We start with a nanobody modelled against a DUF4158 domain-containing protein from Streptosporangiaceae, resting on a largely helical surface by way of its CDR2 and CDR3 loops.

The target sequence is MAVDYLSDEQVRRYGAFVADPTPEELEQFFFLDEQGLVEARKKRRKHNRLGWSVQWGTVRMLGTFLEDPIEVPWAVVDYVAEQLGIDDPSCIKQYAERSETQYEHTGEIRKLLTFREFAEAEE

The starting nanobody is QVQLVESGGGSAQPGGSLRLSCAVSGSDFSRDAVGWFRQAPGKQRELVARIGPYTGSTNYADSVKGRFTISRDNGWNTVYLQSNSLKPEDSAVYYCNVRARVSQYDPSEDYWGQGTQVTVSS

Structure prediction before any mutation:
């Protein structure tokens, strides 16, 4: 009932992609700066580098982690893969197969963000 | 059906320049990694240059760095290879390549042009 009237902005507030990010949003949230590249490259396997980096950008853009971390627009995965030198972005499918790894990565990302408002807002 | 049409090959003197072009149809070019490979007689096909679709990141064979420049024009679905300071060892058939996917979860597939000959006389 109320769901029938949700705006695109309200859908976005529930931590979901409603459309492909704009080129500006891709650059703002999914560009891997020096810190991002260093952290991504610590992962030995390319599907883990890709999955971590997608989660890193996702939480910065949406403010939350997704239940399925690879359920993101095609352009997000490919934009990140290009920066990591990954020739076949479909390898991210392997990332979805290991929920323990995904959870470990969310913990890493929270720690990288913890000297921020999130820790203070939990009070 | 992805189609790739190369042009711009031919003969050059050492130190000369050629500009290769490849027009692509039948794919979503703006999402595709595109590039150039080459094959000399008796050798394996090797990467020359590749350019990605989103950040414009490039990858060059060591043998062509500083001499060759890849670029793309998404408005005309065309990839270019500006080949400067040509050497006899650059003589080869040059192949345009498109790496495309039909589904996010399927592996990328490579599509190839028919090739254009580059001959650098000694």
């Amino acid at each position: 009932m109320a769901v029938d009237y949700l705006s695109d902005e309200q859908v976005r507030r529930y931590g979901a992609f409603v459309a492909d990010p704009t080129p500006e949003e891709l650059e703002q949230f999914f560009f891997l700066d020096e810190q991002g590249l260093v952290e991504a490259r610590k992962k030995r396997r390319k599907h883990n580098r890709l999955g971590w980096s997608v989660q890193w950008g996702t939480v910065r853009m949406l403010g939350t982690f997704l239940e399925d971390p690879i359920e993101v627009p095609w352009a997000v995965v490919d934009y990140v893969a290009e920066q990591l030198g990954i020739d076949d972005p479909s390898c991210i499918k392997q990332y979805a197969e290991r929920s323990e790894t995904q959870y470990e990565h969310t913990g890493e990302i929270r720690k990288l963000l913890t000297f921020r408002e999130f820790a203070e807002a939990e009070e | 059906q992805v189609q790739l049409v190369e042009s711009g090959g031919g003969s050059a003197q050492p130190g000369g320049s050629l500009r290769l072009s490849c027009a692509v149809s039948g794919s979503d070019f703006s999402r595709d990694a595109v590039g150039w490979f080459r094959q000399a007689p008796g050798k394996q096909r090797e990467l020359v240059a590749r350019i990605g679709p989103y950040t414009g990141s490039t990858n060059y064979a060591d043998s062509v760095k500083g001499r060759f420049t890849i670029s793309r024009d998404n408005g005309w679905n065309t990839v270019y290879l500006q080949s400067n300071s040509l050497k006899p060892e650059d003589s080869a058939v040059y192949y345009c390549n498109v790496r495309a996917r039909v589904s996010q979860y399927d592996p990328s597939e490579d599509y190839w042009g028919q090739g254009t000959q580059v001959t650098v006389s000694s």

Residues are numbered sequentially along each chain, without an antibody numbering scheme. All structures, and all verdicts on whether a change strengthens, weakens or maintains binding, come from computation rather than measurement.

In CDR2, Y54 lies against the target's A75, D78 and Y79, and binder residues 54 through 57 all hydrogen bond to the target's E82. In CDR3, R101 pairs with the target's D78 and leans on its W74 and P89. The binder's Q104 also meets W74, while its Y105 reaches the target's I70 and K93. This is our template, the best design so far, on which each new design is built and against which it is judged.

The first design changes R to K at position 31, Y to D at position 54 and Q to V at position 104, and is predicted to destabilize the complex greatly. No reliable pose emerges, so we can only reason from the old contacts. Aspartate gives up the broad ring of Y54 and would put a negative charge beside the target's D78 and E82. That is a plausible cause, though the other substitutions may contribute.

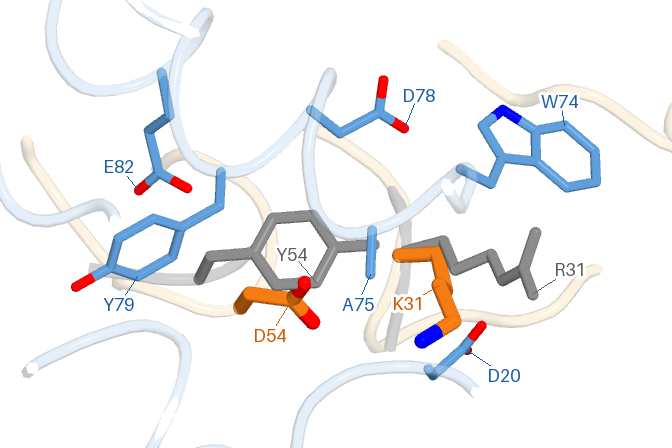
Y to D at position 54 and R to K at position 31 are laid onto the template's pose near target W74, D78 and E82, with old side chains gray, new ones orange and target residues blue. The close-ups each come from a single predicted structure, whose polar contacts are dashed; only those that persist from model to model count as bonds in the text.

Next come S to L at position 57 and R to N at position 101. The pair is predicted to destabilize the complex, and the model cannot place the binder with confidence. Leucine has no hydroxyl to offer the target's E82, and asparagine is too short and lacks the charge to reproduce the salt bridge with its D78.

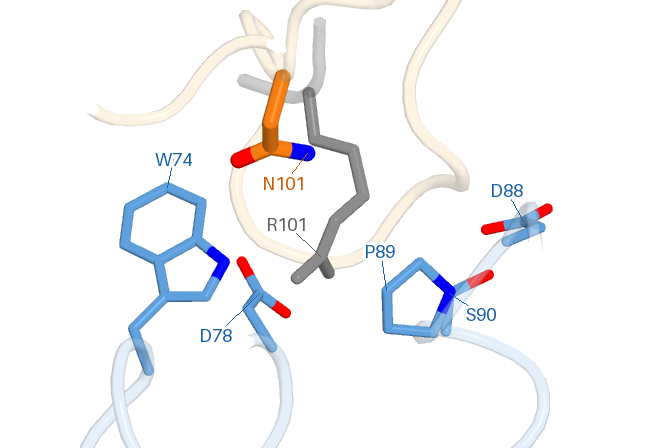
R to N at position 101 is overlaid on the template's pose beside target W74, D78 and P89.

With S to N at position 57 and R to G at position 101, the prediction is a large destabilization, again without a dependable pose. Asparagine can still hydrogen bond, but glycine removes the entire side chain that spans the target's W74, P89 and D78. I suspect that loss matters more.

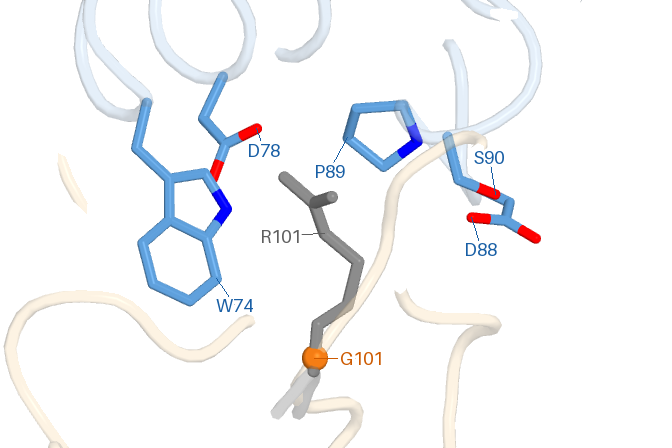
R to G at position 101 is set on the template's pose among target W74, D78 and P89.

Changing T to E at position 55 and S to R at position 108 is predicted to destabilize the complex severely. The binder's position becomes uncertain. In the template, T55 hydrogen bonds to the target's E82 through both backbone and side chain, and a glutamate there would probably be repelled. Arginine might seem suited to the target's D88, but the existing bond from S108 uses the backbone and needs no positive side chain.

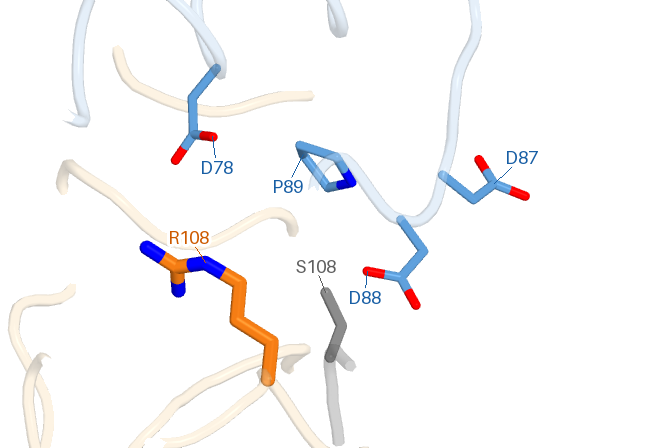
S to R at position 108 appears on the template's pose near target D87 and D88.

Now take G to E at position 52, P to I at position 53 and R to E at position 99. Together they are predicted to destabilize the complex sharply, leaving no trustworthy pose. The original residues only graze the target, the first two at E82 and the third at D87. Two new carboxylates facing these acids could well be repulsive, and losing proline may loosen CDR2.

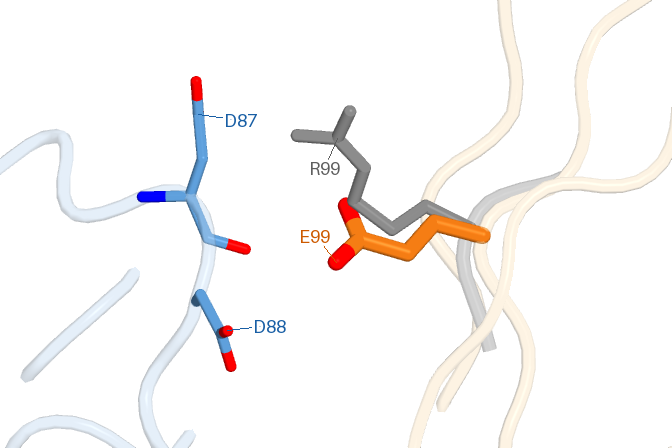
R to E at position 99 is superimposed on the template's pose by target D87 and D88.

Another design combines G to N at position 52, R to I at position 101 and S to M at position 103. A major destabilization is predicted, with no convincing placement. The binder's G52 and S103 make only marginal contact to begin with. Isoleucine could supply some of arginine's nonpolar surface, but cannot pair with the target's D78.

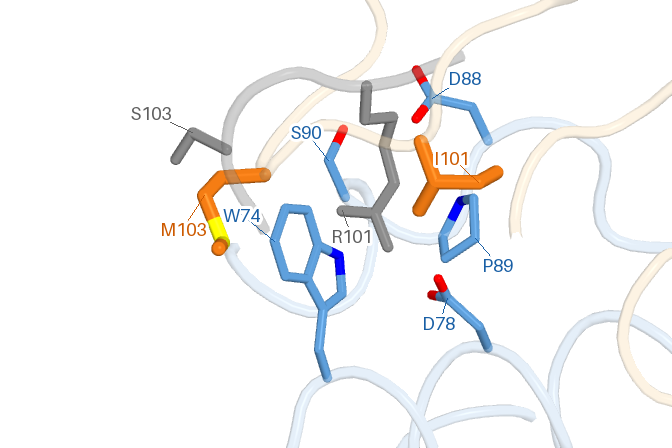
R to I at position 101 and S to M at position 103 are mapped onto the template's pose near target W74, D78 and P89.

Then we have G to Y at position 52, Q to P at position 104 and Y to F at position 105, which are predicted to stabilize the complex. Where glycine hardly reached the target's E82, tyrosine packs against it and hydrogen bonds to its D87. Proline keeps the contact with the target's W74 and may stiffen CDR3. Phenylalanine stays against the target's K93 and adds a backbone hydrogen bond to it.

The binder's Y54 also gains packing on E82, although its G56 and S57 lose their backbone bonds to that residue. We cannot divide the credit among the three substitutions, and all pass into the new template.

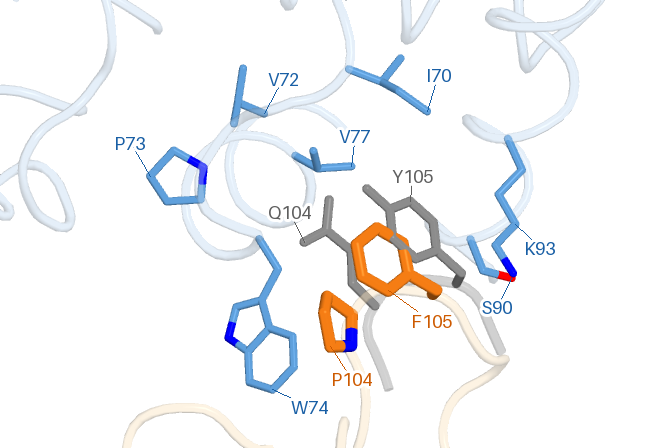
Y to F at position 105 and Q to P at position 104 are shown with target I70, W74 and K93.

On this template, P to H at position 53 and Y to L at position 54 are predicted to destabilize the complex heavily. The pose is unresolved. Both original residues pack against the target's E82, and the tyrosine also covers its A75, D78 and Y79. Trading a rigid proline and a flat ring for differently shaped side chains may spoil that fit.

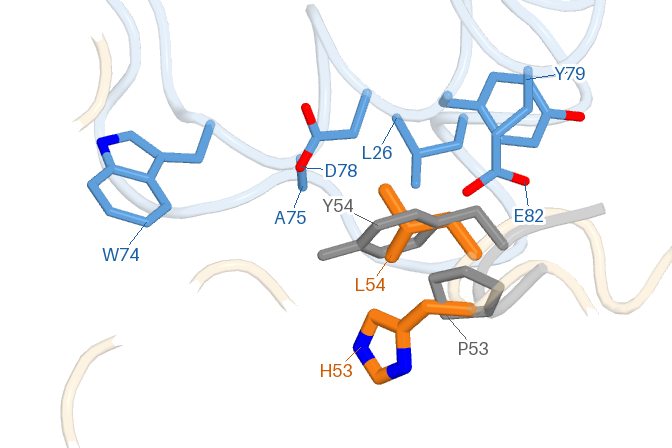
Y to L at position 54 and P to H at position 53 are seen near target D78, Y79 and E82.

Y to M at position 54, with V to W at position 102, brings a large predicted destabilization. Yet methionine keeps tyrosine's packing partners and its backbone bond to the target's E82, and tryptophan, like valine, merely brushes the target's W74. The local contacts do not explain the result. Elsewhere, the binder's R99 loses the salt bridge it makes with the target's D87 in the current template, which may contribute.

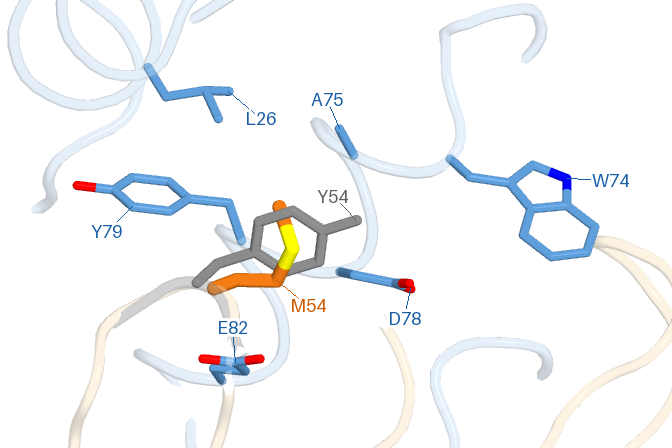
Y to M at position 54 is drawn against target A75, D78, Y79 and E82.

G to D at position 56, with D to S at position 106, is predicted to stabilize the complex. Both positions touch the target only lightly before and after: 56 near E82, and 106 moving from S90 and K93 to D88 and S90. The binder even loses a salt bridge from R31 to the target's D20 and the hydrogen bond from Y52 to its D87. Removing a charge near D88 might help, but the contacts give no clear explanation. Both substitutions join the template.

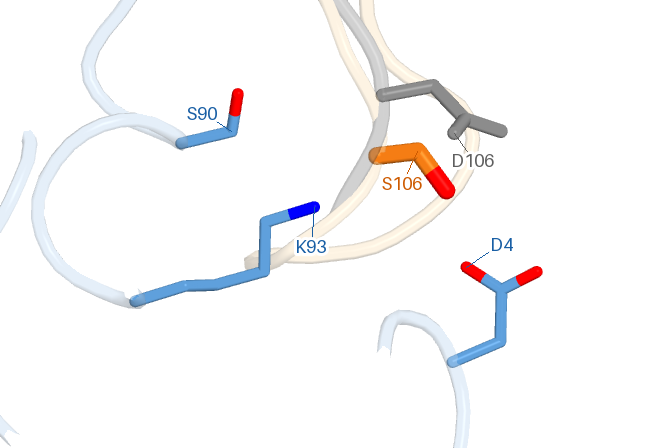
D to S at position 106 is shown near target S90 and K93.

When we change P to K at position 104 and F to L at position 105, the complex is predicted to be strongly destabilized, and no credible pose remains. In the template, proline rests on the target's W74, and phenylalanine now nestles against its I70, I92 and K93. A flexible lysine and a smaller leucine may fit these nonpolar surfaces less well.

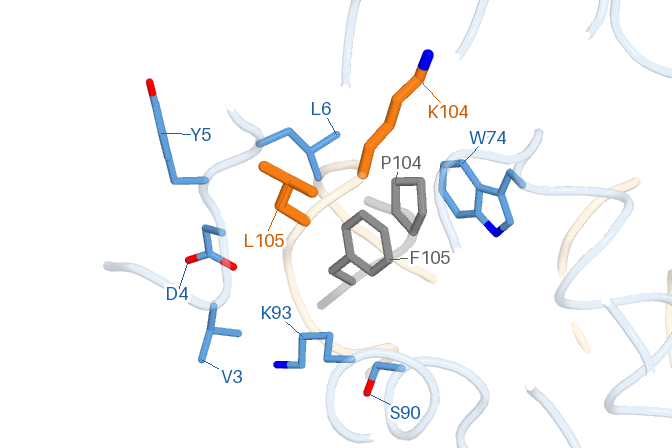
F to L at position 105 and P to K at position 104 are placed on the template's pose near target W74 and K93.

Consider Y to F at position 54 and T to I at position 55. They are predicted to destabilize the complex substantially, with the placement left in doubt. Each removes a hydroxyl. Threonine's bonds directly to the target's E82, so it is the likelier loss, but this pair cannot tell us whether phenylalanine alone would be tolerated.

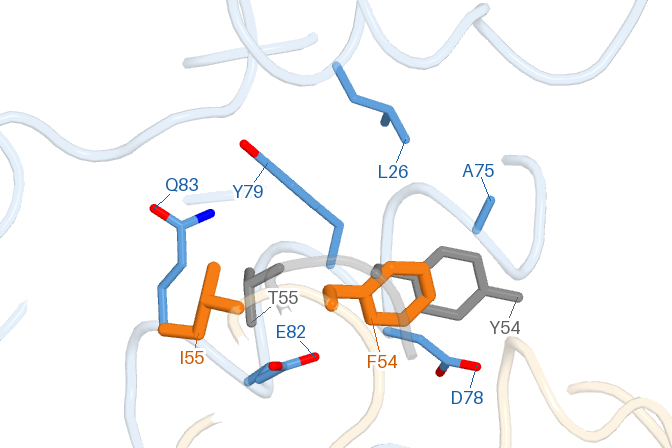
Y to F at position 54 and T to I at position 55 are pictured with target Y79, E82 and Q83.

For T to H at position 55, R to N at position 101 and S to N at position 106, the model predicts a steep destabilization and settles on no firm pose. The binder's S106 is peripheral, but the other substitutions disturb both loops. Histidine may not match threonine's compact hydrogen-bonding geometry at the target's E82, and asparagine again forfeits the charge pairing with its D78.

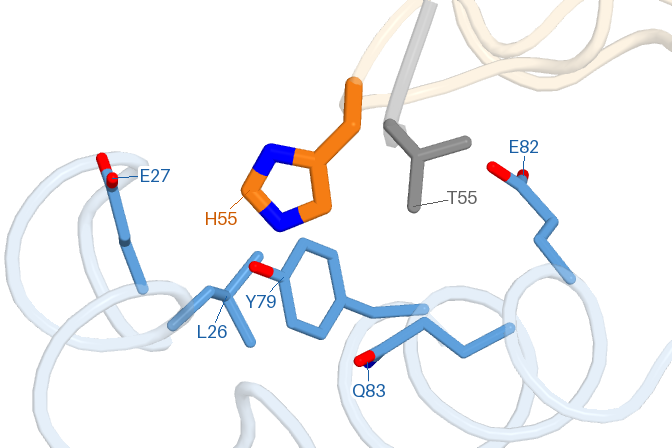
T to H at position 55 is overlaid on the template's pose beside target Y79, E82 and Q83.

V to P at position 102 and F to Y at position 105 are predicted to destabilize the complex greatly. Proline, like valine, just skims the target's W74. Tyrosine still packs on the target's I92 and K93 and hydrogen bonds to the backbone of its I70, but loses the packing on I70 and the backbone bond to K93. The whole pose shifts, perhaps because of the added hydroxyl or the new backbone constraint.

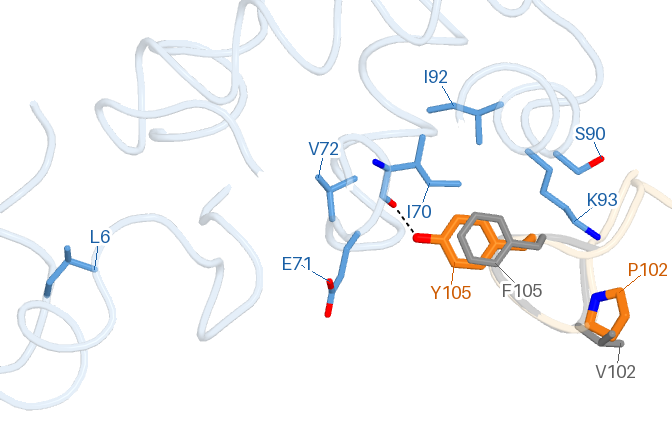
F to Y at position 105 and V to P at position 102 are shown with target I70, I92 and K93.

Now we change Y to Q at position 52, P to L at position 104 and F to Y at position 105, and the predicted destabilization is large. Leucine reaches the target's V77 as well as W74, but glutamine retains little of the packing on its E82. Tyrosine contacts the target's I70 and K93 without the I92 packing or the backbone bond, and the binder's R99 loses its salt bridge to D87. These losses seem to outweigh the extra nonpolar contact.

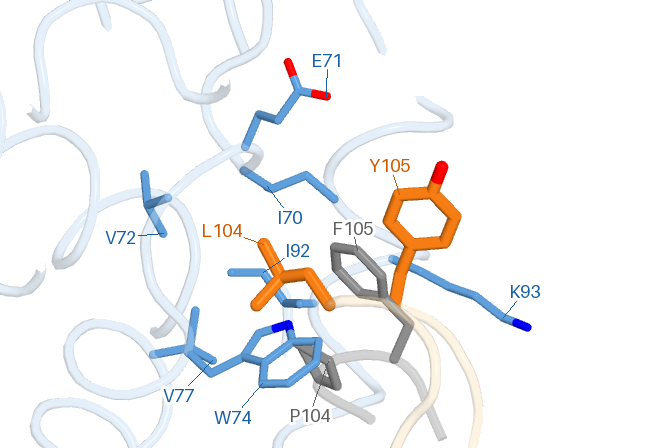
F to Y at position 105 and P to L at position 104 are drawn with target I70, W74, V77 and K93.

The best design overall therefore carries Y52, D56, P104, F105 and S106. It is predicted to form a far more stable complex than the starting nanobody, with moderate confidence in the modelled interface.

Its sequence is QVQLVESGGGSAQPGGSLRLSCAVSGSDFSRDAVGWFRQAPGKQRELVARIYPYTDSTNYADSVKGRFTISRDNGWNTVYLQSNSLKPEDSAVYYCNVRARVSPFSPSEDYWGQGTQVTVSS

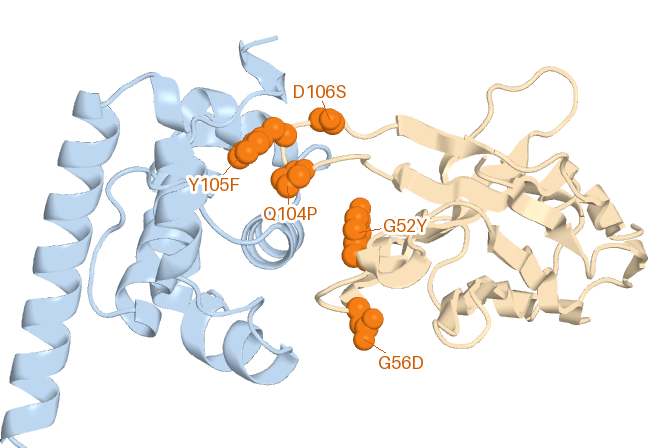
The whole final complex shows the target in pale blue and the binder in pale orange, with side chains that differ from the start as orange spheres.

So what does this target want? Every design changes several residues, so the preferences at single positions are inferences. In CDR2, the predictions favor Y52, P53 and Y54 packed around the target's E82, with the small hydroxyl-bearing T55 hydrogen bonding to it. In CDR3, they favor long, positive arginines at 99 and 101 for the target's D87 and D78, a compact proline at 104 against its W74, and phenylalanine at 105 against its I70, I92 and K93. The backbone of the binder's S108 adds a bond to the target's D88.

The predictions argue against replacing the binder's Y54, T55 or R101, and against putting acids at 52, 54, 55 or 99, where they face the target's carboxylates. Aspartate is accommodated at the more peripheral position 56, so the concern appears to be local. What they favor is an aromatic and proline framework that fits the helical surface, with hydrogen-bond donors and positive charges placed to meet its acids.